The target is a bacterial Sel1 repeat family protein, or possibly one domain of it. The site bound by the modelled antibody Fv spans two loops and the helices beside them.

Target sequence: MTRQDFNHLERTAKKLIGDGNVVDAIKIYLFMSDGDASLDAGYLGERLGICYEQLGDLHAAKYWYGRAVEENPEVRLEAAQAYERLSNVGIDHLV

Starting design: VH: QVQLVQSGAEVKKPGASVKVSCKASGYTSSLSVYNWMRQAPGQGLEWMGWIIQLLLTTKYADKFQGRVTFTLDTSISTAYMELSRLRSDDTAVYYCARLNRDYKHSYYWGQGTLVTVSS VL: DVVMTQSPLSLPVTLGQPASISCRSSQSVLQYNGNTYLHWYLQKPGQSPQLLIYKVSNRASGVPDRFSGSGSGTDFTLKISRVEAEDVGVYYCMQNLHSPQTFGQGTKLEIK

All structures and binding effects here are predicted by computation, not measured at the bench. Numbering runs sequentially along each chain, and antibody residues are marked heavy or light.

At the start, heavy V33, W50 and I52 gather around target P73, while heavy N35, heavy Y107 and light N96 hydrogen-bond to target E74. The light chain also reaches target D40 and A41. Each mutant is compared with the parent sequence, the best design so far.

As far as predicted binding goes, heavy I52K is strongly detrimental. This CDR-H2 isoleucine rests against target P73, whereas the lysine mutant cannot be placed reliably. A charge is probably costly to bury against the nonpolar proline ring.

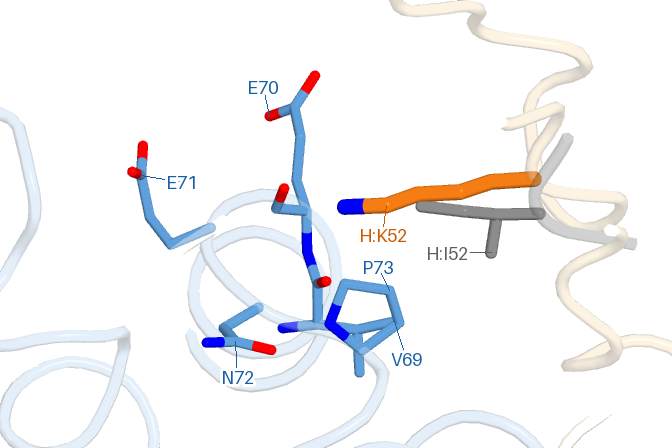
Heavy I52K, laid onto the parent's pose, is shown with the old side chain gray, the new one orange and target V69 through P73 blue. Throughout, dashed lines are the polar contacts of just the one model drawn; a bond that most other predictions lack is treated as absent in the text.

According to the prediction, the heavy I52W mutant binds worse than the parent sequence. Its placement is also uncertain, so what replaces the contact with target P73 is unknown. Tryptophan is largely nonpolar, but its double ring may be too large here.

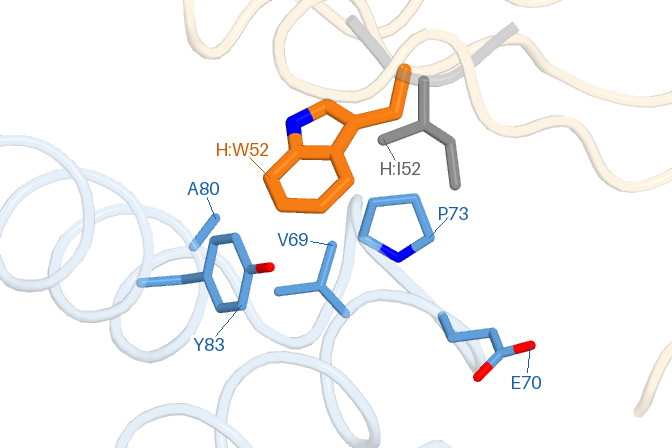
Heavy I52W is shown with target V69, E70, P73, A80 and Y83.

All told, the heavy L55P mutant is expected to bind about as well as the parent sequence. Proline keeps this CDR-H2 leucine's contacts with target V69, E70 and Y83 and adds G66. Elsewhere, heavy W50 and T57 reach target E70, but light L97 loses its backbone hydrogen bond to target N72. Gains and losses may cancel, and leucine stays.

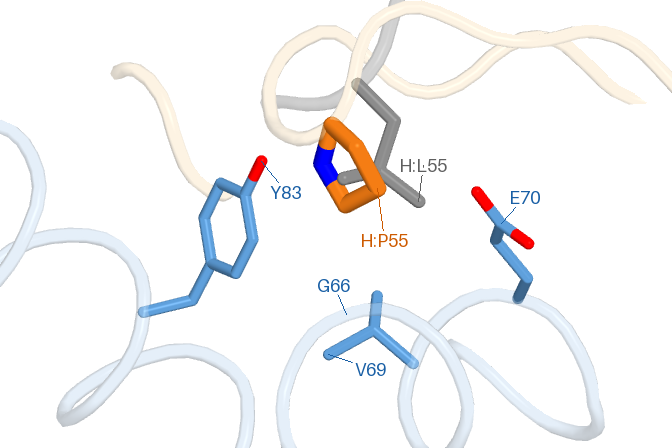
Heavy L55P is shown with target G66, V69, E70 and Y83.

For modelled binding, heavy S30R is neutral. In CDR-H1, serine's hydrogen bond to target E84 becomes a salt bridge, joined by a hydrogen bond to target N88. These may only repay the cost of immobilizing a long side chain, and the edit is not kept.

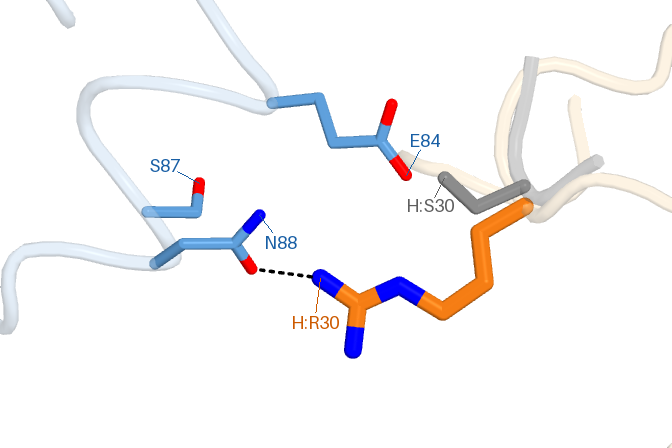
Heavy S30R is shown with target E84, S87 and N88.

The prediction has the light Q31K mutant binding worse than the parent sequence. This CDR-L1 glutamine hydrogen-bonds to target R76 and the backbone of target D40. The mutant yields no trustworthy structure, but lysine cannot accept a hydrogen bond and may be repelled by the arginine.

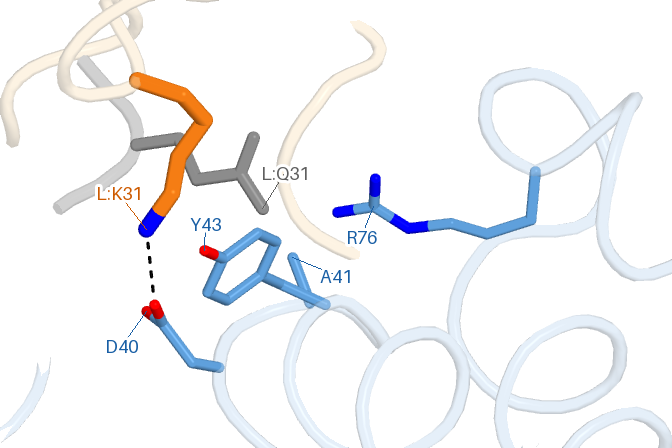
Light Q31K is shown with target D40, A41, Y43 and R76.

Overall, the heavy I52F mutant is computed to bind more strongly. Phenylalanine keeps the contact with target P73 and extends to V69, although heavy L55 loses touch with target V69 and E70. Given the lysine and tryptophan results, the position seems to suit a nonpolar group somewhat larger than isoleucine but smaller than tryptophan. This mutant becomes the parent sequence.

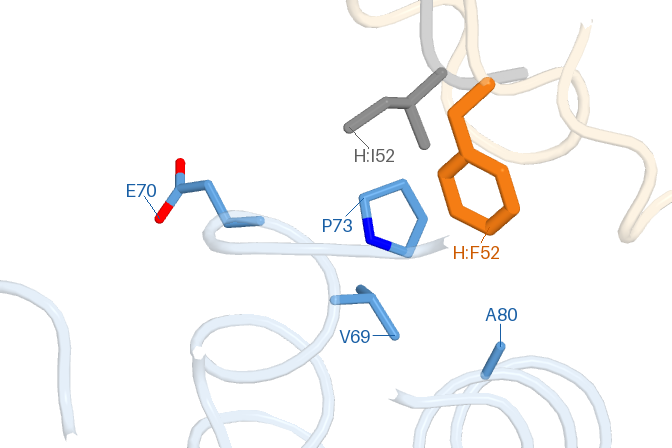
Heavy I52F is shown with target V69, E70, P73 and A80.

In terms of predicted binding, heavy V33Q is detrimental. Both side chains lie against target P73 and E74 from CDR-H1, and glutamine adds a hydrogen bond to the E74 backbone. The contacts do not explain the loss, though stripping water from the amide may cost more than the bond returns.

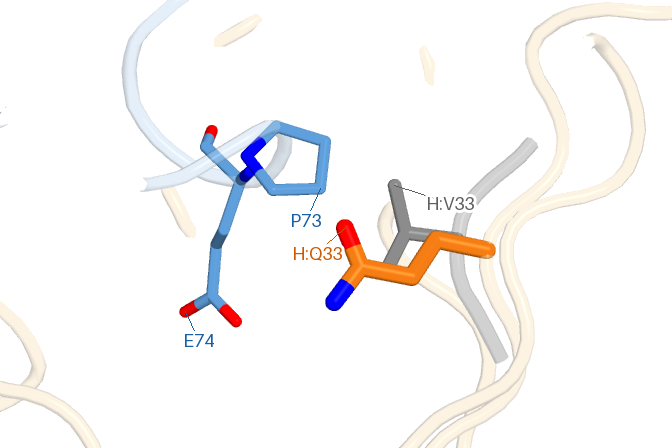
Heavy V33Q is shown with target P73 and E74.

By the prediction, the light Y32G mutant binds better than the parent sequence. This CDR-L1 tyrosine lies across target F6, M32, D40, Y43 and L44. Glycine gives up that packing and makes a backbone hydrogen bond to target K14. Losing the ring may let the loop settle more comfortably, and the edit is carried forward.

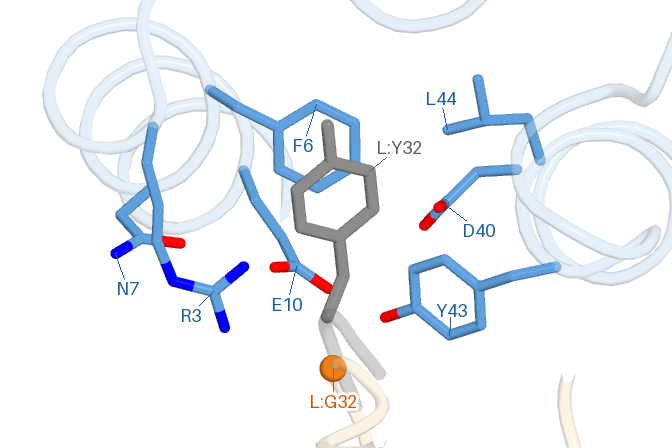
Light Y32G is shown with target residues including F6, D40, Y43 and L44.

On balance, the heavy L31I mutant is expected to bind more weakly. Leucine in CDR-H1 touches target A80 and Q81, and isoleucine touches E84 as well, so the contacts offer no clear cause. Branching next to the backbone may fit this loop less well.

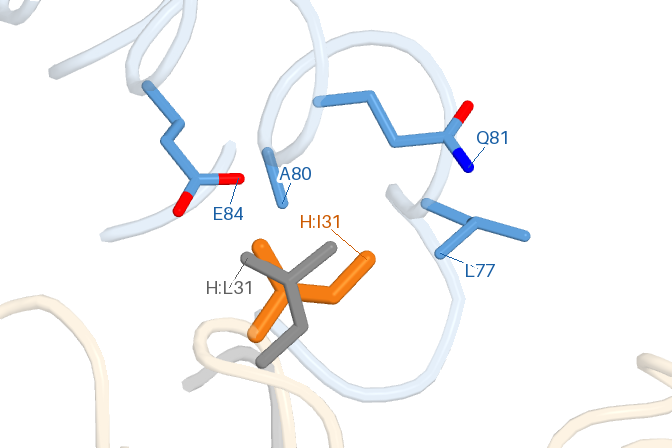
Heavy L31I is shown with target L77, A80, Q81 and E84.

As far as computed binding goes, light L97D is severely detrimental. The CDR-L3 leucine covers target A41 while its backbone hydrogen-bonds to target N72. No dependable arrangement emerges for the mutant, but aspartate plausibly sacrifices nonpolar packing and brings a like charge near target D40.

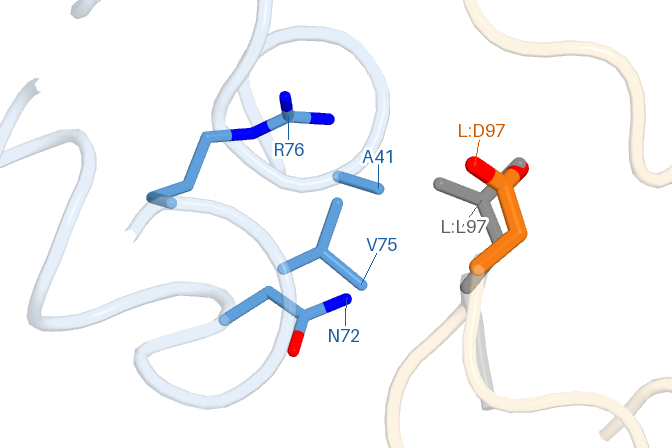
Light L97D is shown with target A41, N72, V75 and R76.

According to the prediction, the light H98Y mutant binds better than the parent sequence. Histidine at this CDR-L3 position makes no lasting contact, whereas tyrosine hydrogen-bonds to target D40 and leans on A41. Light Q31 also gains a hydrogen bond to the target D40 side chain. Tyrosine's longer reach probably closes a gap, and the edit is kept.

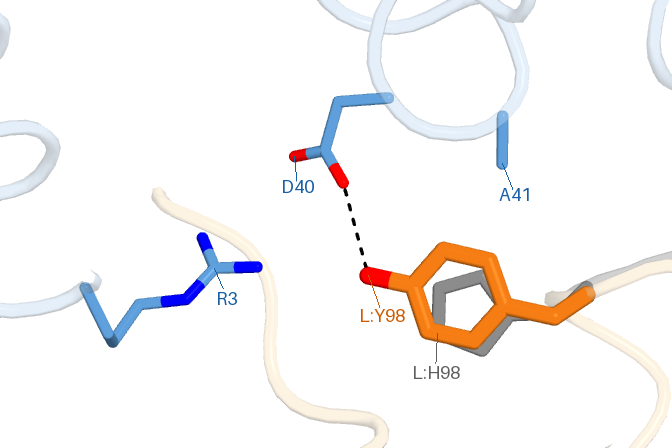
Light H98Y is shown with target R3, D40 and A41.

All told, the heavy R101P mutant is predicted to bind more strongly. In CDR-H3, proline retains arginine's packing against target L77 but not its hydrogen bond to the target P73 backbone, and heavy Y107 lets go of target E74. These losses do not account for the gain, which may reflect loop shape or removal of a bulky charged group. The edit joins the parent sequence.

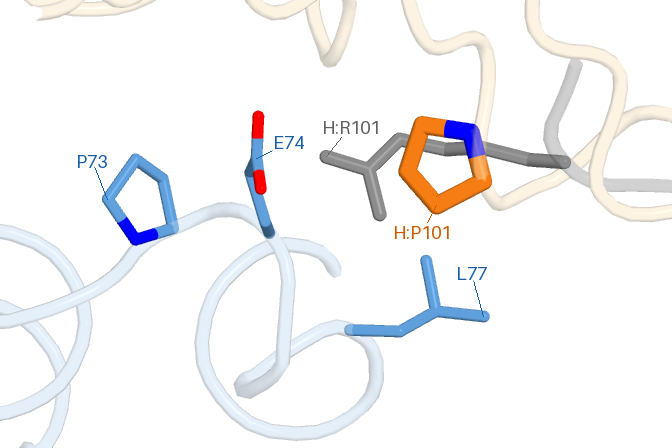
Heavy R101P is shown with target P73, E74 and L77.

For predicted binding, the reversion light Y98H is detrimental. Histidine gives up tyrosine's contacts with target D40 and A41, and light Q31 loses its bond to the target D40 side chain. This supports the earlier reading, and tyrosine stays.

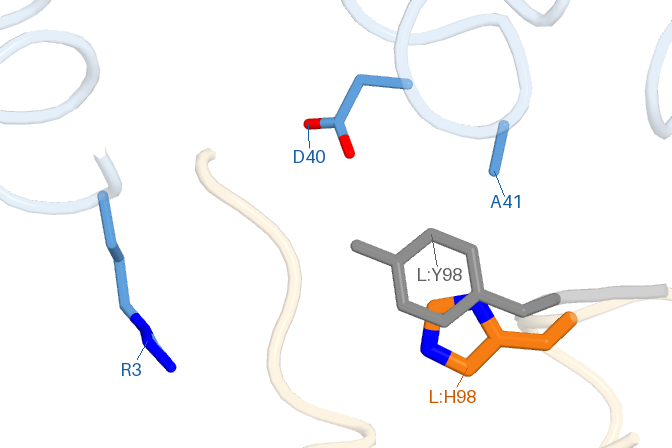
Light Y98H is shown with target R3, D40 and A41.

As modelled, the heavy P101A mutant binds much like the parent sequence. Proline sits against target L77, while alanine only grazes it. The earlier gain therefore probably owes more to removing arginine than to proline's rigidity. Proline is retained.

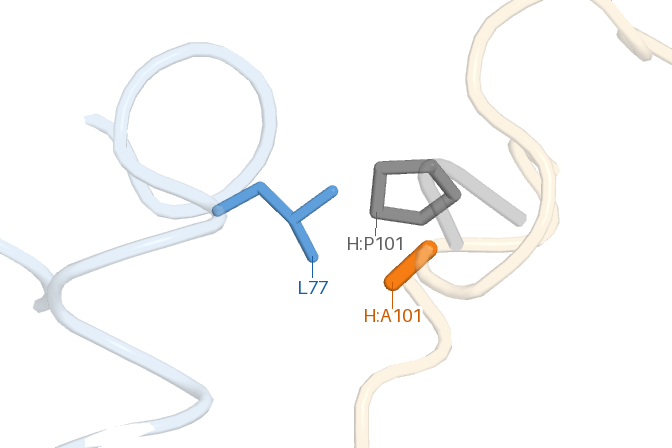
Heavy P101A is shown with target L77.

Overall, the light Y37I mutant is expected to bind far more weakly. This CDR-L1 tyrosine presses against target V75, whereas isoleucine makes no persistent contact. Hydrogen bonds from light Q31 to target D40 and from heavy K59 to the target E71 backbone also disappear, suggesting that the ring steadies the wider interface.

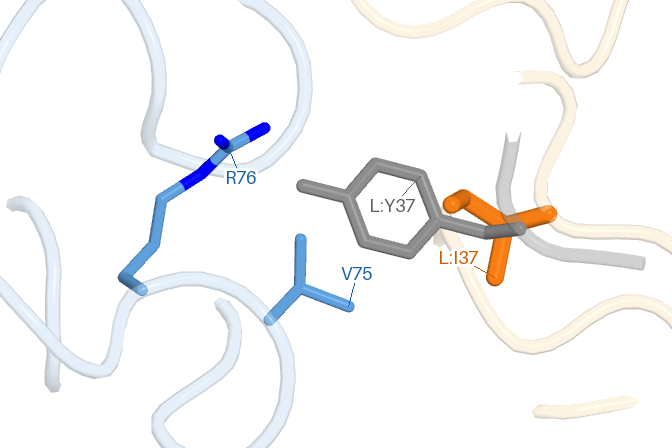
Light Y37I is shown with target V75 and R76.

The best design is heavy I52F + heavy R101P + light Y32G + light H98Y. It is predicted to bind far better than the start, with a confidently modelled interface.

Final design: VH: QVQLVQSGAEVKKPGASVKVSCKASGYTSSLSVYNWMRQAPGQGLEWMGWIFQLLLTTKYADKFQGRVTFTLDTSISTAYMELSRLRSDDTAVYYCARLNPDYKHSYYWGQGTLVTVSS VL: DVVMTQSPLSLPVTLGQPASISCRSSQSVLQGNGNTYLHWYLQKPGQSPQLLIYKVSNRASGVPDRFSGSGSGTDFTLKISRVEAEDVGVYYCMQNLYSPQTFGQGTKLEIK

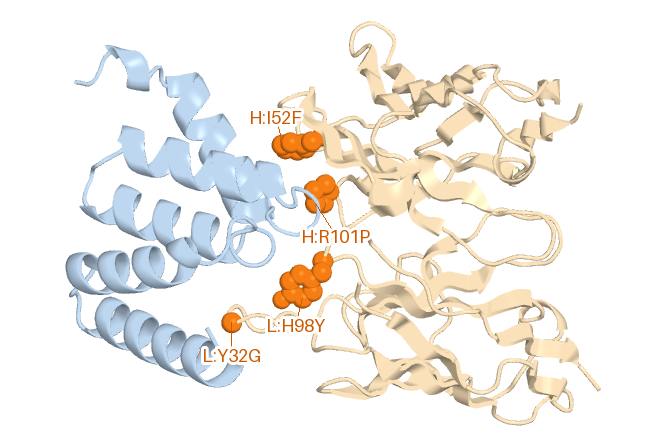
The final complex is shown with the target pale blue, the antibody pale orange and side chains that differ from the start as orange spheres.

The predictions favor a binder that holds both target loops. Around target P73 and V75, they prefer phenylalanine at heavy 52, valine at heavy 33 and tyrosine at light 37, while heavy N35, light N96 and light Q101 supply hydrogen bonds to target E74. Around target D40 and A41, they prefer a neutral amide at light 31, nonpolar leucine at light 97 and hydrogen-bonding tyrosine at light 98. They also favor glycine at light 32, leucine at heavy 31 and a compact, uncharged residue at heavy 101, while heavy 30 and 55 tolerate the edits tried. They disfavor charge at heavy 52, light 31 or light 97, excess bulk at heavy 52, a longer polar side chain at heavy 33 and loss of the ring at light 37.